# Tuning a helical minibinder against a Streptomyces DUF1871 protein

The target is a DUF1871 family protein from Streptomyces, or possibly one domain of it.

Target sequence: MTATDTHDALRRLLNEWDPLGVADDVQDEYDCLIVPILTLLRSGADRTKLHDFLDTELTEHFGLGSPYHVPGMADRLTTWWTSTDAQEV

The starting design is an 82-residue minibinder that meets the target with two helices.

Starting sequence: NNLSKKEQEILLIKRYITMHEDRLKKIKRKIKKAKKKLKIAKKQGASESEIKKLEKLLEVLERLEERAKNVKKNHEEKLKQV

A model of the two together, with the target as the first chain:
């Protein structure tokens, strides 16, 4: 998977997750999360670090007042990254 | 020289404030573009479906703007407490 393909795949996962409910109308709202998530994954971050990052971003960046499906999304990102299609050299 | 935990918190809050100022500029540009597209579409007799899509986009962008303003305000209040 190329770097462009990896970026696009993560964008799709974030828009499927869509904690703000805006992805049908705005497809770039979560793009600011792409580079930070890839940086965490490339550095070997585990599920717990991904969970804490997403939780912090939902509360501090996006202003959501209650938990969303953060554990499920952290699992999904971890599973996606361990697949041979997501990893880059 | 290690920064204290208080100093680290101040820097993080200021970073979020700056990020939201930049985010608000981007959202405001998108709102301006959507309003212009809606005006042109109505003038050119675009389909009801196209007009509704543009109206929904504008509504979503305005809600995103209000959310970003509130998050920035909350961070500004936190900064006063540190």
């Amino acid at each position: 998977m190329t770097a462009t393909d990896t970026h696009d795949a993560l964008r799709r996962l974030l828009n499927e997750w869509d904690p703000l409910g805006v992805a049908d109308d705005v497809q770039d709202e979560y793009d600011c999360l792409i580079v930070p998530i890839l940086t965490l994954l490339r550095s070997g971050a585990d599920r717990t670090k991904l969970h804490d990052f997403l939780d912090t971003e939902l509360t501090e960046h996006f202003g959501l007042g209650s938990p969303y499906h953060v554990p499920g999304m952290a699992d999904r990102l971890t599973t996606w990254w361990t697949s041979t299609d997501a990893q880059e050299v | 020289n290690n920064l204290s935990k208080k100093e680290q918190e101040i820097l993080l809050i200021k970073r979020y404030i700056t990020m939201h100022e930049d985010r608000l500029k981007k959202i405001k540009r998108k709102i301006k573009k959507a309003k212009k597209k809606l005006k042109i579409a109505k003038k050119q007799g675009a389909s009801e479906s196209e007009i509704k899509k543009l109206e929904k986009l504008l509504e979503v962008l305005e809600r995103l703007e209000e959310r970003a303003k509130n998050v920035k305000k909350n961070h500004e209040e936190k900064l006063k407490q540190v």

The site is rich in acidic side chains. It includes a helical stretch of the target carrying E57, E60, H61 and F62, and a loop where D25, D28 and E29 lie among the nonpolar L20, V22 and V26. At the outset, the binder's first helix reaches target E57, E60, H61, D28 and E29, while its second helix lies along the loop and also meets target E60.

All structures and outcomes here are computed by a predictive model, and real binding may differ. Each mutant is compared with its parent, the best design up to that point.

## 1. Y16->R

Substituting Y16->R in the binder's first helix gives a predicted gain. The tyrosine forms a hydrogen bond with target E57 and rests against target E60. Arginine keeps the contact with E60 and turns the link to E57 into a salt bridge.

A long, positively charged side chain probably suits this pair of glutamates better than a neutral ring does. The gain comes even though binder M19 loosens its contact with target H61. This mutant becomes the parent.

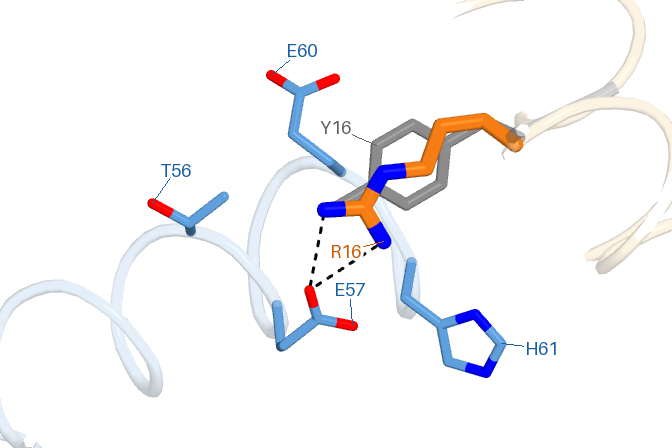
Y16->R beside target T56, E57, E60 and H61, with the old side chain in gray, the new one in orange and the target's residues in blue. In every panel, a dashed line is a polar contact in that particular model; the description keeps to bonds found in a majority of the models.

## 2. R23->L

With R23->L, also in the first helix, the predicted loss is large. In the parent, this arginine forms a salt bridge with target E29 and a hydrogen bond to the backbone of target H61, linking the loop and helical parts of the site.

Leucine's side chain can make neither interaction, and the mutant has no reliable modelled placement on the target. The likely explanation is that R23 anchors the interface. The parent stays.

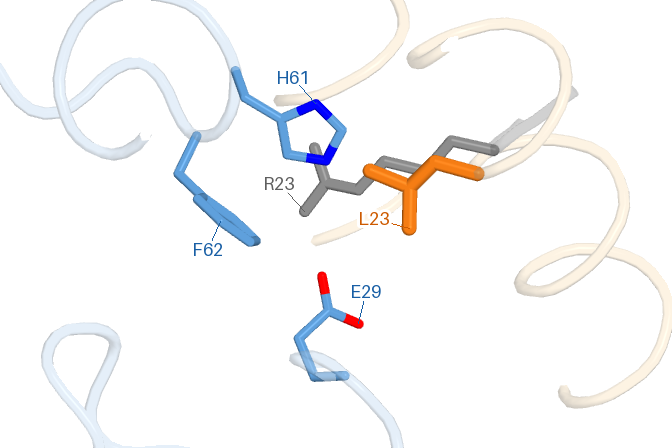
R23->L with target E29, H61 and F62.

## 3. K30->E and L57->N

Pairing K30->E in the first helix with L57->N in the second leads to a predicted loss. Binder K30 forms a salt bridge with target D28, whereas glutamate finds no lasting partner. Binder L57 leans on target D25, which the asparagine only grazes. A new contact between binder L64 and target V26 does not make up the difference.

Placing a negative charge near an aspartate is a plausible cause, but the two substitutions arrive together and their effects cannot be separated. Neither is kept.

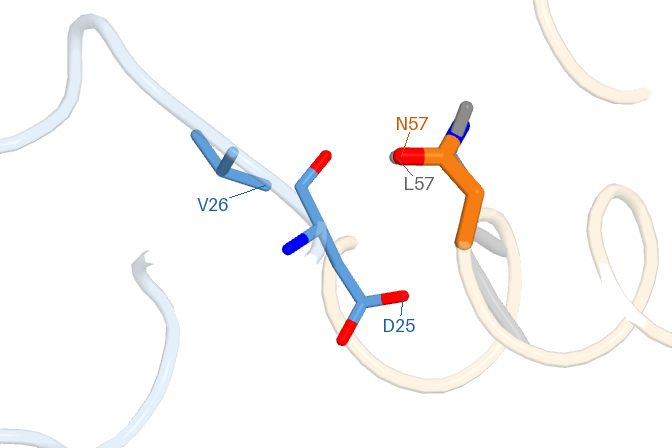
L57->N with target D25 and V26.

## 4. M19->Q

The substitution M19->Q leaves predicted binding essentially unchanged. In this parent, the first-helix methionine only brushes target H61, and glutamine does the same. Swapping a nonpolar side chain for a polar one of similar length seems to matter little at so light a contact. M19 stays.

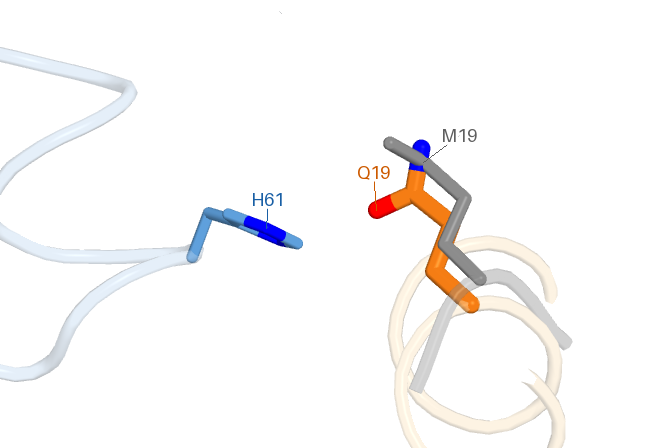
M19->Q with target H61.

## 5. L64->F

Making L64->F in the binder's second helix produces a large predicted loss. The leucine sits against the target's loop, touching E29. With phenylalanine there, the model cannot settle on a dependable pose for the binder.

Both side chains are hydrophobic, so shape is the more likely problem: a broad, rigid ring may not fit where the smaller leucine does. The substitution is discarded.

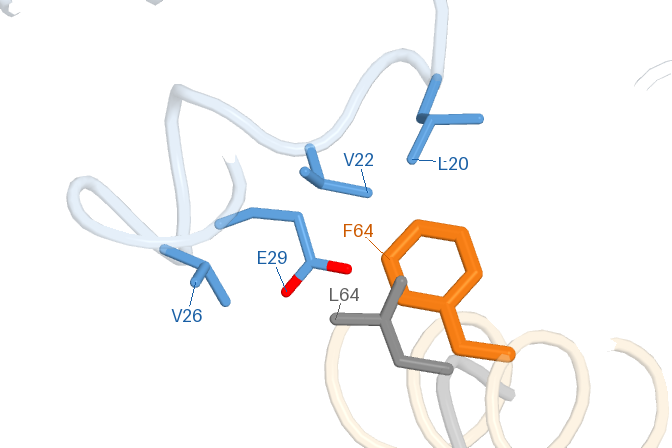
L64->F with target L20, V22, V26 and E29.

## 6. H75->R

H75->R, farther along the second helix, results in a predicted loss. The histidine lies against target E60 and donates a hydrogen bond to its backbone. Arginine replaces these contacts with a salt bridge to the same residue.

The neighbors change too. Binder K78 loses its own salt bridge with E60, and binder H20 moves its hydrogen bond from the backbone of target H61 to that of E60. The arginine appears to take over a partner that was already engaged, while giving up the histidine's close fit. H75 is retained.

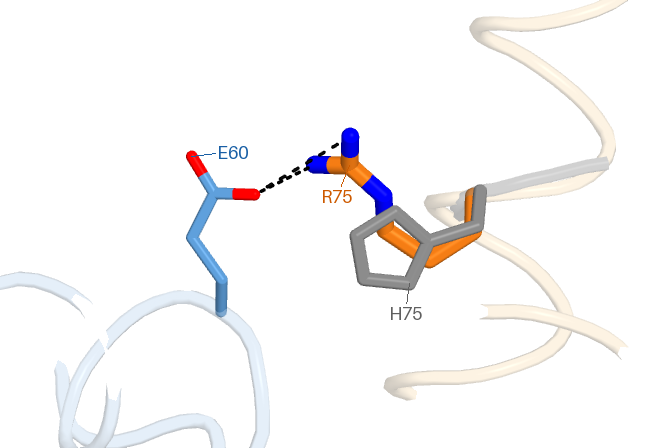
H75->R with target E60.

## 7. L64->F and V71->I

Combining L64->F with V71->I, both in the second helix, brings a large predicted loss. In the parent, binder L64 contacts target E29, and binder V71 lightly touches the target stretch from E60 to G63. The mutant has no trustworthy pose from which to read new contacts.

L64->F has a similar effect alone, so it is enough to explain the result. Isoleucine at 71 does not rescue it, and its own effect remains unknown. The parent is unchanged.

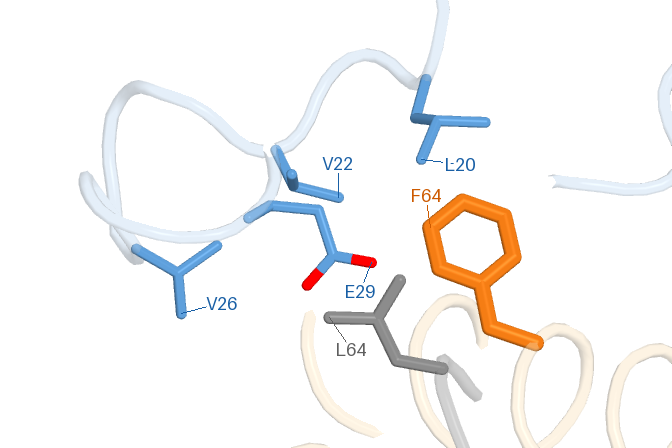
L64->F with target L20, V22, V26 and E29.

## 8. H20->Q and K37->L

Together, H20->Q and K37->L in the first helix yield a predicted gain. Binder H20 rests against target H61 and forms a hydrogen bond to its backbone. Glutamine keeps the backbone bond and adds one to the H61 side chain, and binder M19 settles against H61 again.

A flexible amide that can both donate and accept hydrogen bonds is a reasonable partner for a histidine. Position 37 has no persistent target contact as either lysine or leucine. The contacts therefore point toward Q20, but neither substitution is tested alone, so the gain belongs to the pair. Both pass into the new parent.

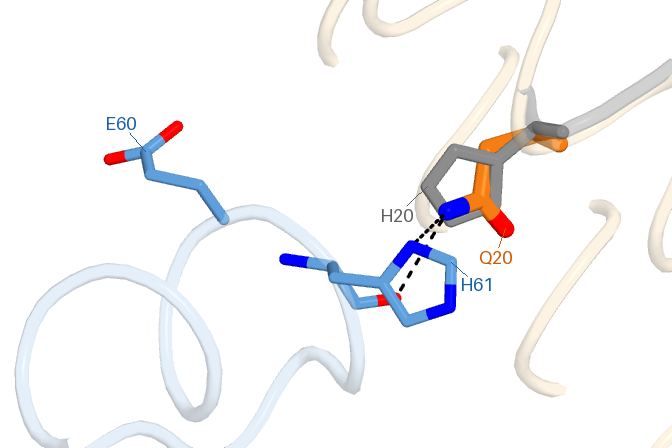
H20->Q with target E60 and H61.

## 9. M19->Q

On the new parent, M19->Q is again neutral in the prediction. This time the methionine starts in firm contact with target H61, while glutamine only skims it. Giving up that packing has no evident cost, which suggests it contributes little. The parent keeps M19.

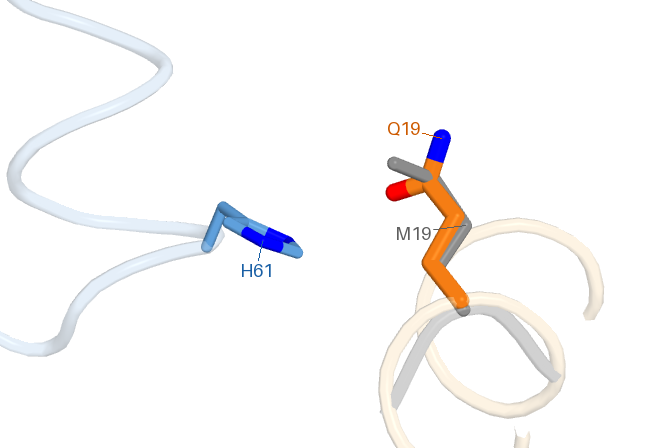
M19->Q with target H61.

## 10. M19->Q and L24->I

Applying M19->Q along with L24->I makes no appreciable predicted difference. Glutamine once more loosens the contact with target H61. At binder position 24, also in the first helix, neither leucine nor its isomer isoleucine holds a contact with the target, so there is little for this conservative swap to disturb. Neither substitution is adopted.

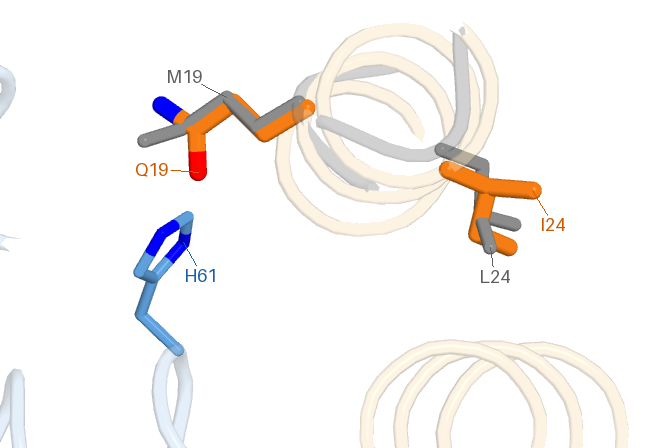
M19->Q and L24->I, shown with target H61.

## 11. N1->S

For N1->S, the prediction shows neither gain nor loss. This residue lies in a loop at the binder's N-terminus, and neither small polar side chain engages the target. N1 remains.

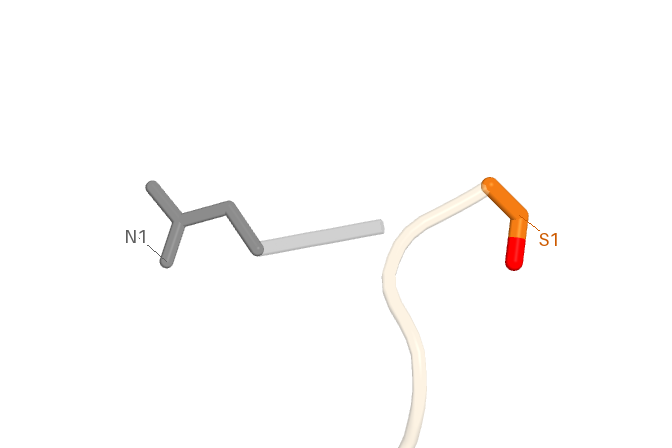
N1->S, with the old binder laid onto the new pose and no target residue near enough to draw.

## 12. Q20->N and V71->K

The mutant carrying Q20->N and V71->K shows a large predicted loss. Asparagine has glutamine's amide on a side chain one carbon shorter. It loses the hydrogen bonds to the backbone and side chain of target H61, and only grazes target E60 and H61, presumably for lack of reach.

At binder position 71, lysine replaces valine's light touch with packing against target E60 and a hydrogen bond to the backbone of target T59. Binder R23 also gains packing against target H61 and F62. These additions do not compensate, and the long lysine may itself disturb the fit. Either substitution could be responsible, and both are dropped.

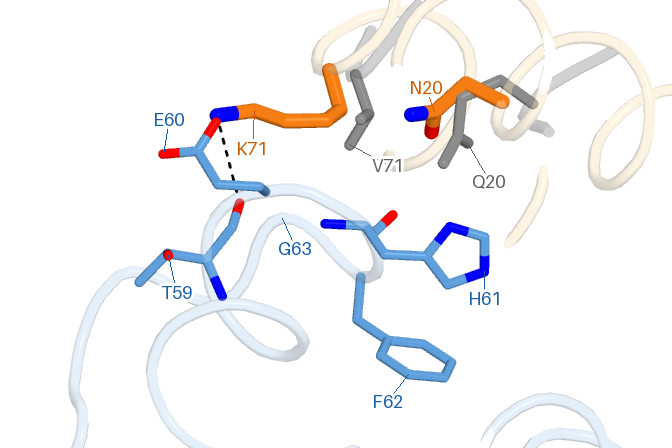
V71->K and Q20->N with target T59, E60, H61, F62 and G63.

## 13. L57->M

Predicted binding holds level with L57->M in the second helix. Methionine makes less contact with target D25 than leucine does, while binder L61 and L64 pick up contacts with target V26. These small shifts may offset one another.

The tolerance here hints that K30->E mattered more than L57->N in mutant 3, although methionine, unlike asparagine, preserves the position's nonpolar character. L57 stays.

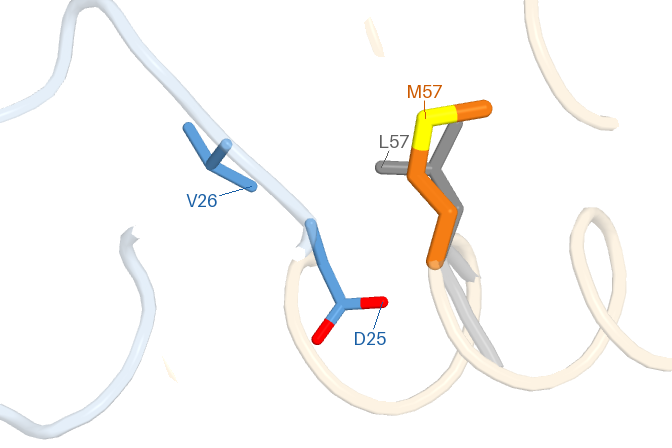
L57->M with target D25 and V26.

## 14. R16->Y and R67->Q

A mutant with both R16->Y and R67->Q registers a predicted loss. Restoring tyrosine at binder position 16 trades the salt bridge with target E57 for a hydrogen bond, and the ring lies against target E60 and H61. In the second helix, R67 rests on target L20, whereas glutamine bonds to the backbone of target F62.

Nearby, binder Q20 loses its hydrogen bond to the side chain of target H61. Binder R23 loses its bond to the H61 backbone and gains packing against F62. The outcome agrees with the preference for arginine seen in mutant 1, but the share due to R67->Q is unknown. Both arginines are kept.

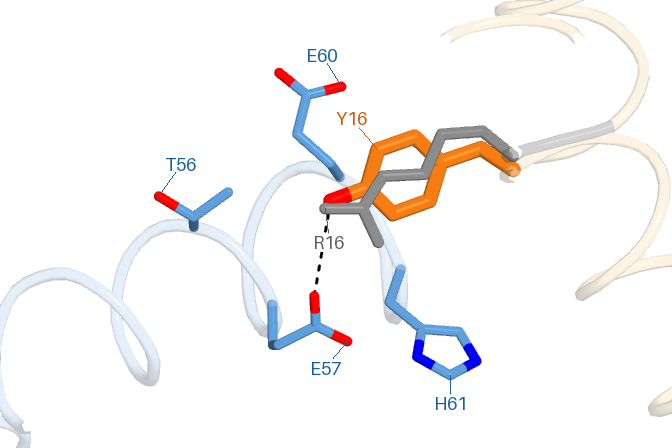
R16->Y with target T56, E57, E60 and H61.

## 15. V71->F

Introducing V71->F causes a large predicted loss. Valine makes only glancing contact with target E60, H61, F62 and G63, and phenylalanine presses against all of them. Meanwhile, binder L64 loses its packing against target V22.

One reading is that the ring acts as a wedge, adding contact locally while easing the second helix away from the target's loop. A need for a small side chain would also fit the losses with lysine and isoleucine, though those came with other substitutions. The parent keeps V71.

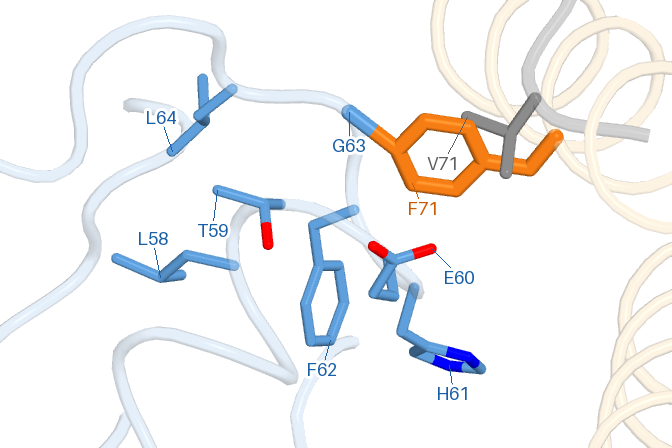
V71->F with target L58, T59, E60, H61, F62, G63 and L64.

## 16. E62->K

Reversing a charge with E62->K in the binder's second helix has no clear predicted effect. Neither glutamate nor lysine makes a sustained contact with the target. Although the site is acidic, extra positive charge seems to offer little here without a partner. The substitution is not carried forward.

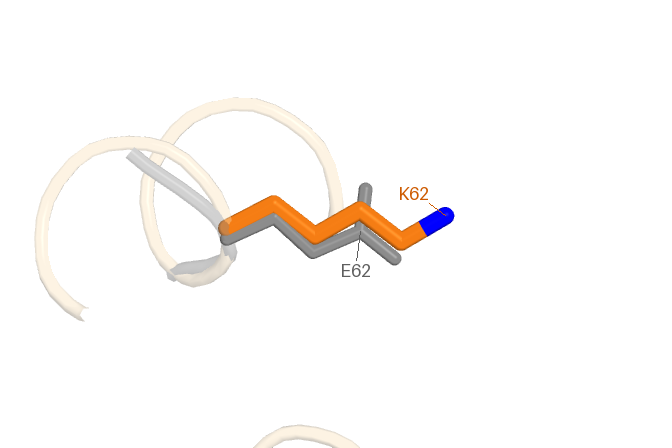
E62->K, with no target residue near enough to draw.

## The resulting design

The best design overall is mutant 8, which carries Y16->R, H20->Q and K37->L. It shows a large predicted gain over the starting design, and its interface is modelled with confidence.

Final sequence: NNLSKKEQEILLIKRRITMQEDRLKKIKRKIKKAKKLLKIAKKQGASESEIKKLEKLLEVLERLEERAKNVKKNHEEKLKQV

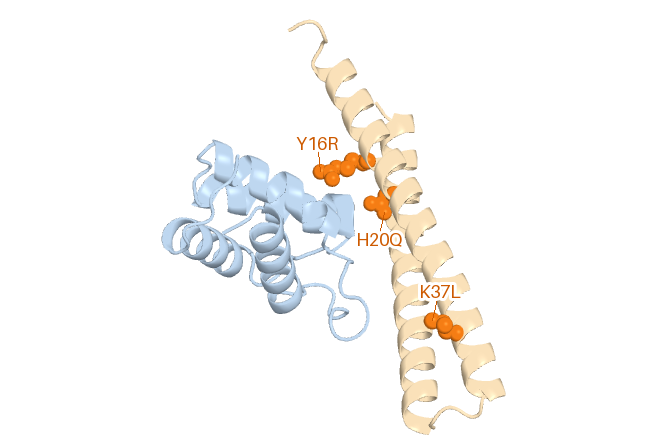
The whole final complex, with the target in pale blue, the binder in pale orange and the side chains that differ from the start as orange spheres.

## What this target wants from a binder

The predictions favor positive side chains placed where each can reach an acidic partner. On the binder's first helix, R16 pairs with target E57, R23 with E29 and K30 with D28. On the second, K56 pairs with target D25 and K78 with E60. The evidence is most direct for R16 and R23, while K56 and K78 are never substituted.

Around target E60 and H61, the predictions favor well-placed hydrogen bonding. Binder Q20 is long enough to reach both the backbone and side chain of H61, R23 also bonds to that backbone, and H75 suits E60 better than arginine does.

Against the target's loop, the favored design uses medium-sized aliphatic side chains, with binder V60 and L64 on target V22, while binder R67 lies on target L20. Binder position 71 appears best kept small. Positions 1, 19, 24, 57 and 62 accept at least one alternative without a predicted benefit.

The changes to avoid are aromatic bulk at binder position 64 or 71, leucine in place of R23, and arginine at 75. Shortening Q20 and making position 30 acidic are also suspect, though each is seen only in a double mutant. In these models, an added contact is no guarantee of a gain, especially when it displaces the contacts around it.